Design review of a minibinder against an ArnR1-like winged helix-turn-helix protein

A tryptophan, set between an aspartate and an arginine, was the most distinctive residue of the site on this target, an ArnR1-like winged helix-turn-helix domain-containing protein. All structures and binding outcomes here were computed predictions, and none was measured in an experiment.

Target sequence: MRGPESRSRWEIILDILRVTSEGEGRAKKTRIMQYAYLDWRNFQRHFGFLQEKEFISDHTDPKEGTSYYLTERGIDLMGRLNAVQKMLR

Starting binder, 89 residues: QKKLKFNKSLKAIFKLVKENPELDDVVDDLGDFMENSPDFDPNGDITDDEFNDFLLVAVKAFYETFAKTGDPEKGYKEAFKALEKAKSQ

Modelled complex:
């Protein structure tokens, strides 16, 4: 994984989708941000887009707060981007 | 692969949240407030690094007040107050 300044938008999106998926429905924003190697404003720009387009959704638990997961659209997008990444090697 | 470098304030925020998981939603709330407040950066001059520095100031003020009082509303009040003070300097 390259640094934040050297990644393209689609590489950043793929990293966010992968980290969110690995959380298995329990991912927190700061954990996704940390493991996708993004600062706050860059993270919110990409994550907000993914939420708005319904690739990522949320649920709120009274005890654990808000957690994030990939929708079916998000899983499909991740698979397509992963395939593109493999082709570009 | 390269090891990514984080801003010092981001590293401190991630450490605080790791040690105090209840702060995850607080960081999200404070970051959203700062980004969406027209008065916080009216000229658009704050860099991403400076944004992270201000976010740490707010999170620390919340954490310190919450640790003393157990009252999250007081925590947010002190966080906003600390942001106003830091911005004016």

In the starting model, binder D28, E35, F51 and L55 surrounded that tryptophan, W40, while the binder's first two helices reached target M33, Q34, Y37 and D39. Each variant was made from, and compared with, the best design so far, called the reference. Mutations always refer to the binder.

The first variant, F14->N + E35->V, replaced a ring lying against target M33 and Q34 and a glutamate hydrogen-bonded to target W40. It was expected to be a far weaker binder. The complex could not be modelled with confidence. Lost nonpolar packing at position 14 was a plausible cause, though neither mutation was tested alone.

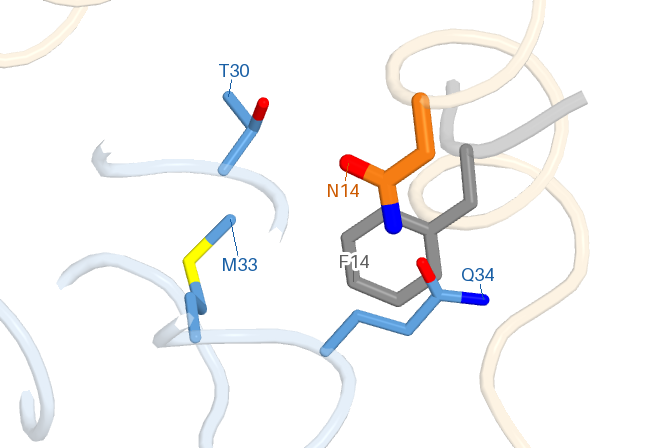
F14->N near target T30, M33 and Q34, with the old side chain gray, the new one orange and target residues blue. In every panel, a dashed line is a polar contact in that particular model; the text follows the consensus of the predictions, so the two can differ.

L10->K put a charge in the binder's second helix, where leucine had rested against target D39. This was expected to hurt badly, and no reliable binding arrangement emerged. Despite the nearby acid, the position probably needed nonpolar packing, and partly burying a lysine is costly.

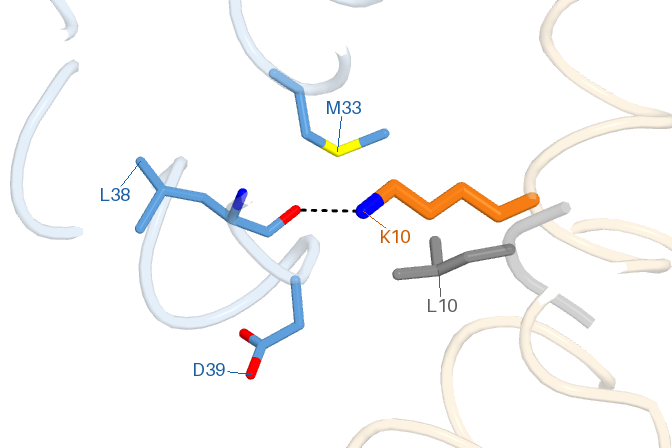
L10->K beside target M33, L38 and D39.

F6->H + D32->Y changed a ring touching target Q34 and Y37 and an aspartate that only grazed target W40 and Q44. The pair was expected to enhance affinity and became the reference. Binder H6 kept the packing and added a hydrogen bond to the target Q34 backbone. Binder Y32 lay against target W40 and Q44 and hydrogen-bonded to K29 and Q44. The larger tyrosine may have filled a gap, but either mutation could have contributed.

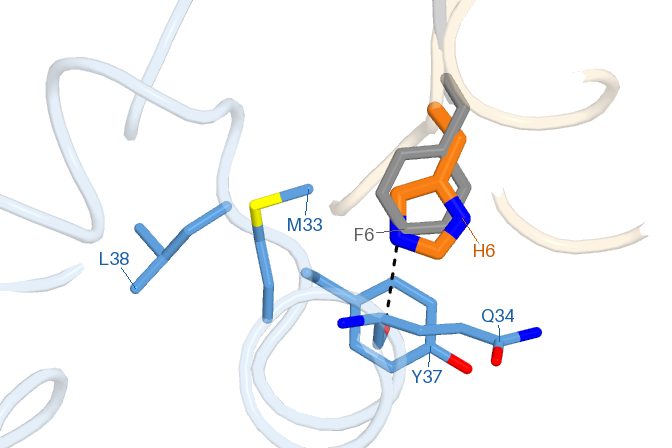
F6->H among target M33, Q34, Y37 and L38.

In the third helix, D24->E + G31->A lengthened an aspartate that touched target K28 and hydrogen-bonded to T30, and added a methyl group at the edge of target W40. The variant was expected to reduce affinity. Binder E24 formed a salt bridge with target K29 and binder A31 met target W40, but the binder shifted and its H6 lost its packing. Either added bulk could have displaced the helix.

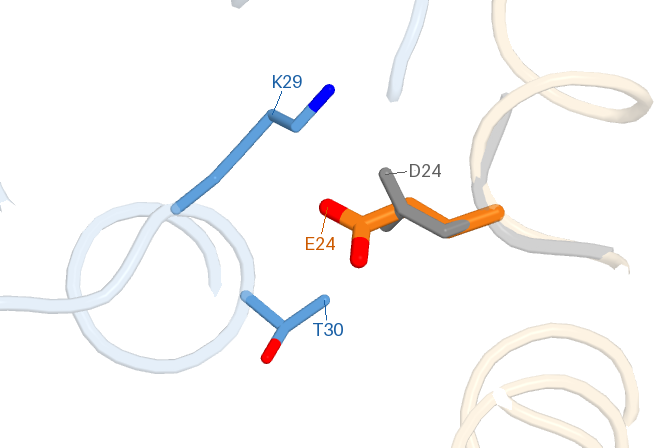
D24->E near target K29 and T30, with the old binder overlaid on the new pose.

Q1->Y altered the binder's N-terminal residue, which had no lasting contact with the target. It was expected to hurt binding. Tyrosine found no steady partner either, so the contacts did not explain the result.

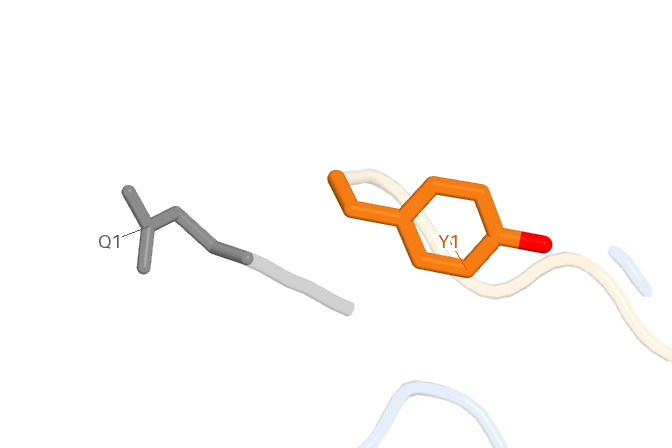
Q1->Y, with the old binder overlaid on the new pose and no target residue near enough to draw.

K3->W + V17->S replaced a lysine that brushed target S6 and a valine resting on target T30. This variant was expected to be a much stronger binder, and both mutations were carried forward. Binder W3 lay against target E5, Y37 and L38, with a backbone hydrogen bond to E5. Binder S17 hydrogen-bonded to target T30 and R31, and binder F14 and K18 also engaged R31, although binder H6 and L55 lost packing. A broad ring on the target loop and a small polar group against its helix may both have improved the fit.

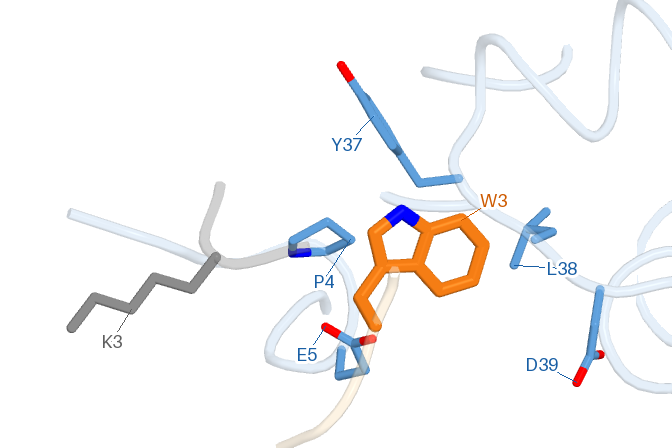
K3->W near target E5, Y37, L38 and D39, with the old binder overlaid on the new pose.

F14->Y + K18->L added a hydroxyl to the ring on target M33 and Q34 and removed a lysine leaning on target R31. Together they were expected to reduce affinity sharply. Binder Y14 traded target M33 for T30, R31 and Y35, binder L18 made no steady contact, and binder S17 lost its hydrogen bonds. The hydroxyl may have redirected the ring, with loss of the lysine a possible further cost.

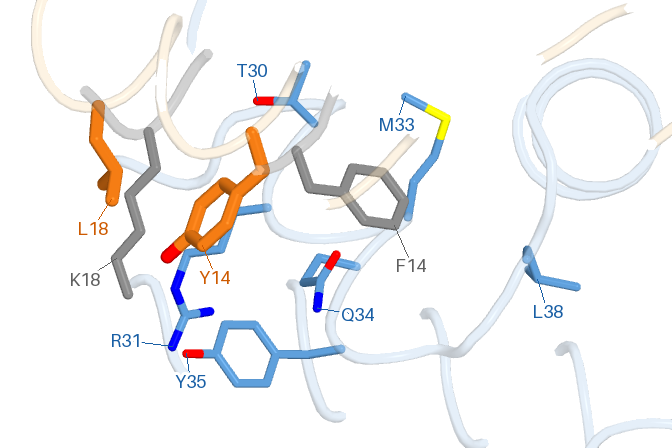
F14->Y + K18->L along target T30, R31, M33, Q34 and Y35.

L10->M exchanged the leucine against target D39 for an unbranched nonpolar chain. It was expected to help and joined the reference. Methionine kept the D39 contact, binder K18 gained a hydrogen bond to target Y35, and binder L55 returned to target W40, while some hydrogen bonds elsewhere disappeared. A flexible, uncharged chain perhaps let the surfaces settle together better.

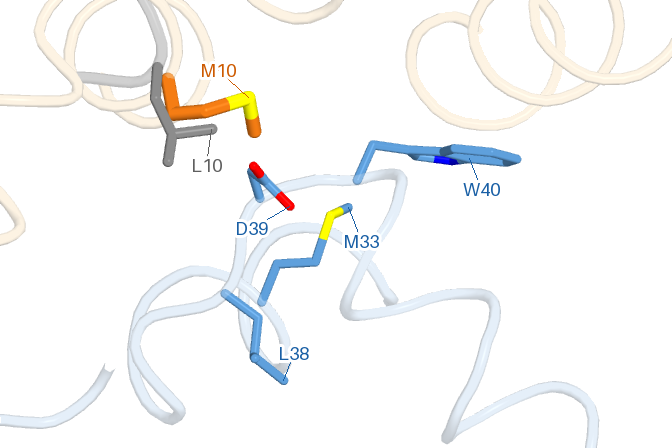
L10->M beside target M33, L38, D39 and W40.

E35->Q + T47->S neutralized a glutamate that touched target W40 and paired with R41, and trimmed a loop threonine at the fringe of R41. Affinity was expected to stay about the same, and the reference was retained. Binder Q35 still lay against target W40, suggesting that the salt bridge was dispensable.

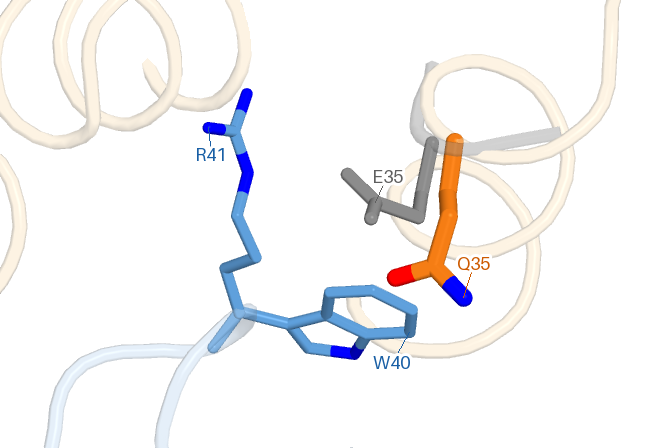
E35->Q next to target W40 and R41.

F14->H + E35->W put a smaller, polar ring where phenylalanine met target M33 and Q34, and a bulky one where glutamate met target W40 and R41. The result was expected to be a much weaker binder. Binder H14 kept the same partners and binder W35 reached target W40, Q44 and R45, but binder K18 and D28 lost hydrogen bonds. Histidine's polarity or crowding by tryptophan could have been responsible.

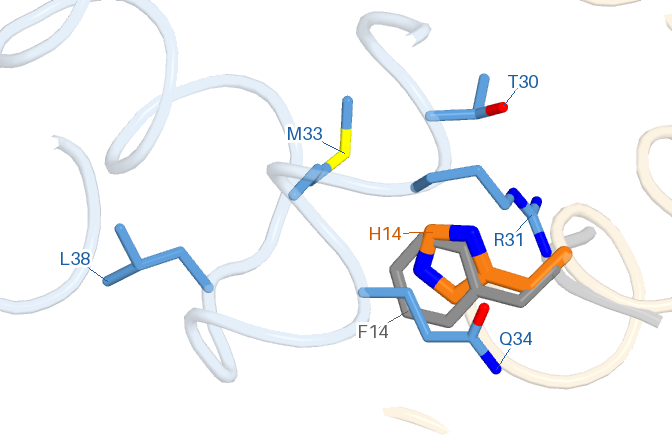
F14->H among target R31, M33 and Q34.

F14->S + D24->W removed the ring from target M33 and Q34 and placed an indole where aspartate had met target K28 and T30. This was expected to hurt severely. The binder moved, its S14 had no steady contact, and its W24 took over target M33 and Q34. Binder S17 and K18 lost their hold on target R31. The vacated patch may have drawn the new ring in and pulled the interface out of register.

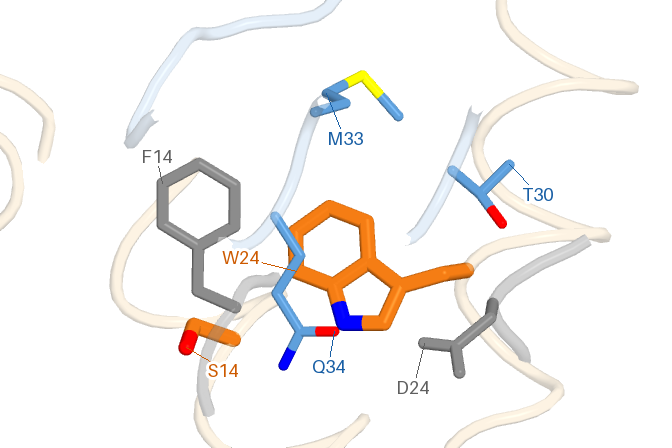
F14->S + D24->W near target T30, M33 and Q34, with the old binder overlaid on the new pose.

F14->L set an aliphatic side chain in place of the ring on target M33 and Q34. It was expected to leave affinity essentially unchanged and was not adopted. Leucine kept those contacts and the backbone hydrogen bond to target R31, and also touched T30. Nonpolar bulk therefore seemed to matter more here than aromaticity.

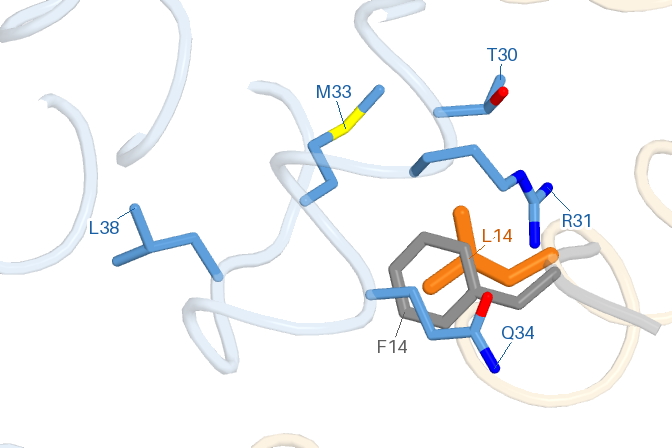
F14->L among target T30, R31, M33 and Q34.

D28->A + N52->I removed an aspartate that formed a salt bridge with target K29 and a hydrogen bond with W40, along with an asparagine hydrogen-bonded to target D39. The pair was expected to reduce affinity greatly. No dependable placement of the binder was found, plausibly because neither nonpolar replacement could satisfy those polar partners.

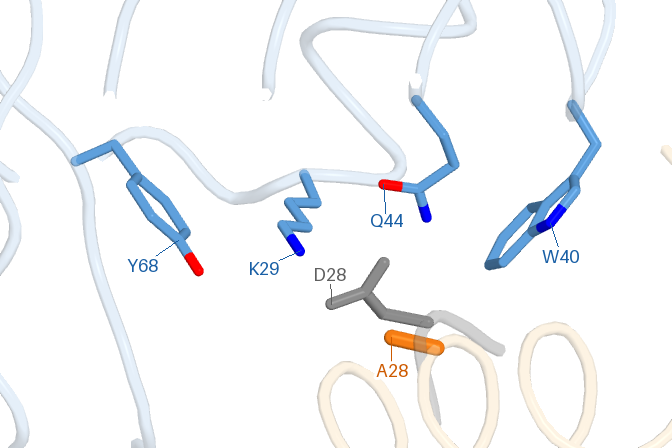
D28->A near target K29, W40, Q44 and Y68.

E35->L + I46->M changed the glutamate beside target W40 and R41 and a loop residue whose backbone hydrogen-bonded to R41. It was expected neither to help nor to hurt, so the reference stood. Binder L35 touched both target residues, and binder M46 preserved the backbone bond, which needs no particular side chain. Packing again appeared sufficient at position 35.

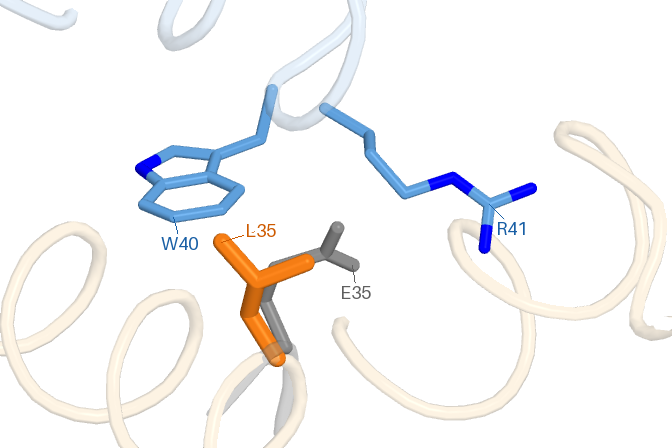
E35->L next to target W40 and R41.

D28->R + L55->I reversed the charge facing target K29 and W40 and reshaped a fourth-helix leucine resting on W40. This variant was expected to be a far weaker binder, and its position on the target was uncertain. Repulsion between the arginine and target K29 was a likely cause, although the isoleucine's share could not be separated.

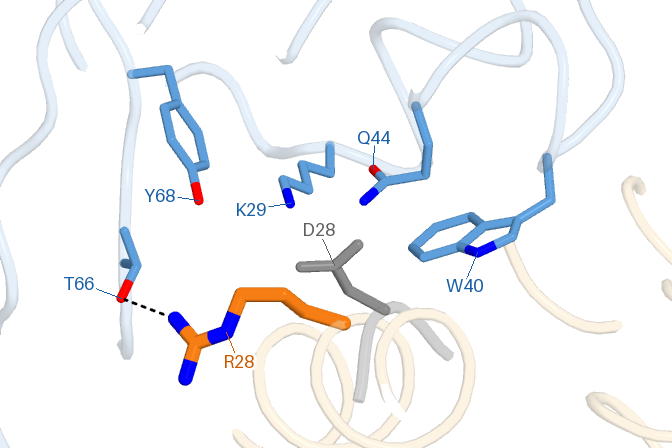
D28->R near target K29, W40, Q44, T66 and Y68.

D25->S shortened a third-helix residue that hydrogen-bonded to the backbone of target T66, in a strand. The mutation was expected to reduce affinity. Serine made no lasting contact, probably because it could not reach the strand.

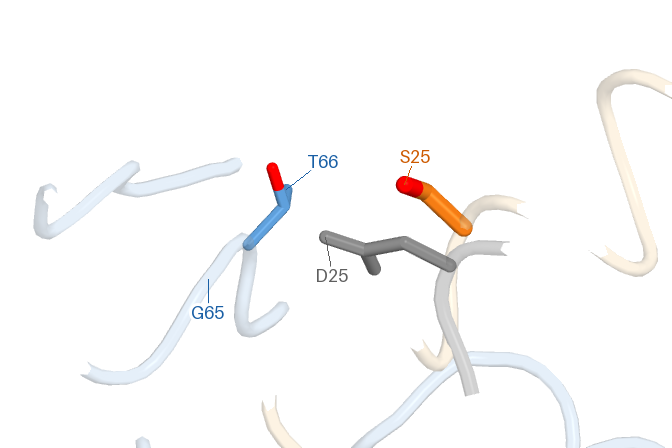
D25->S opposite target G65 and T66.

S17->N + D24->N introduced amides where serine had hydrogen-bonded to target R31 and aspartate to target T30. They were expected to hurt binding greatly. Binder N17 still touched target T30 but lost the hydrogen bond, and binder N24 only skimmed target K28 and G65. Binder F14 and K18 also lost their links to target R31. This polar network seemed sensitive to size, charge or both.

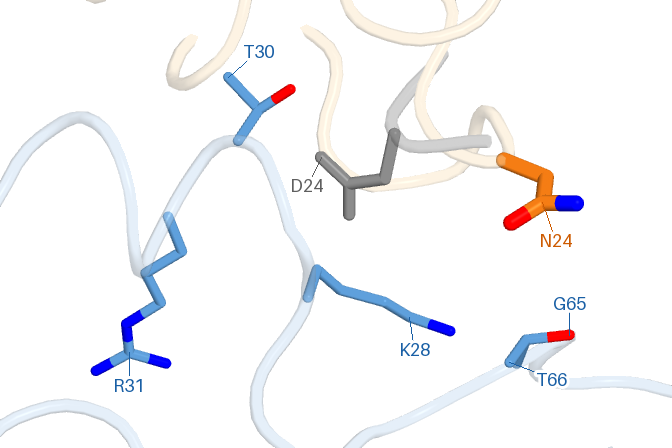
D24->N near target K28, T30, R31, G65 and T66.

The best design overall carried K3->W + F6->H + L10->M + V17->S + D32->Y. It was expected to be a much stronger binder than the start, and its interface was modelled with confidence.

Final binder: QKWLKHNKSMKAIFKLSKENPELDDVVDDLGYFMENSPDFDPNGDITDDEFNDFLLVAVKAFYETFAKTGDPEKGYKEAFKALEKAKSQ

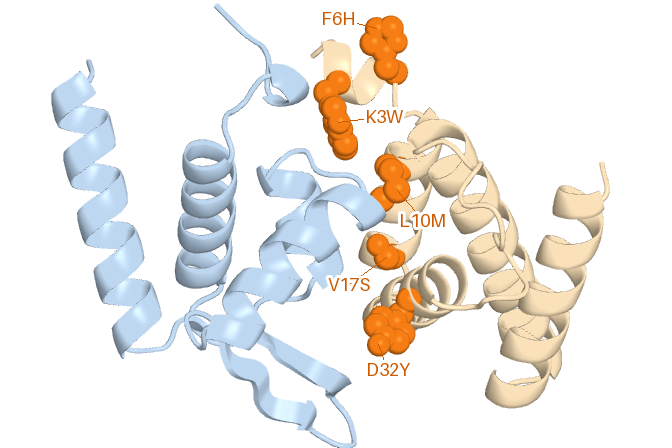
The whole final complex, with the target pale blue, the binder pale orange and side chains that differ from the start as orange spheres.

The predictions favored nonpolar side chains along the target's M33 to D39 stretch: tryptophan at binder position 3, methionine at 10, and phenylalanine or leucine at 14. Around target W40 they favored a cradle of binder Y32, F51 and L55, while position 35 accepted glutamate, glutamine or leucine. They also favored short polar side chains, with binder S17 facing target R31, binder D24 facing target T30, binder D25 facing the target T66 backbone, and binder D28 facing target K29 and W40.

Single mutations argued against lysine at binder position 10, serine at 25 and tyrosine at 1. Paired mutations argued, less directly, against polar side chains at 14, bulkier ones at 24, amides at 17 and 24, and loss of the acid at 28. The predicted support for binder W3, H6, S17 and Y32 likewise came from pairs, so their individual contributions remained open.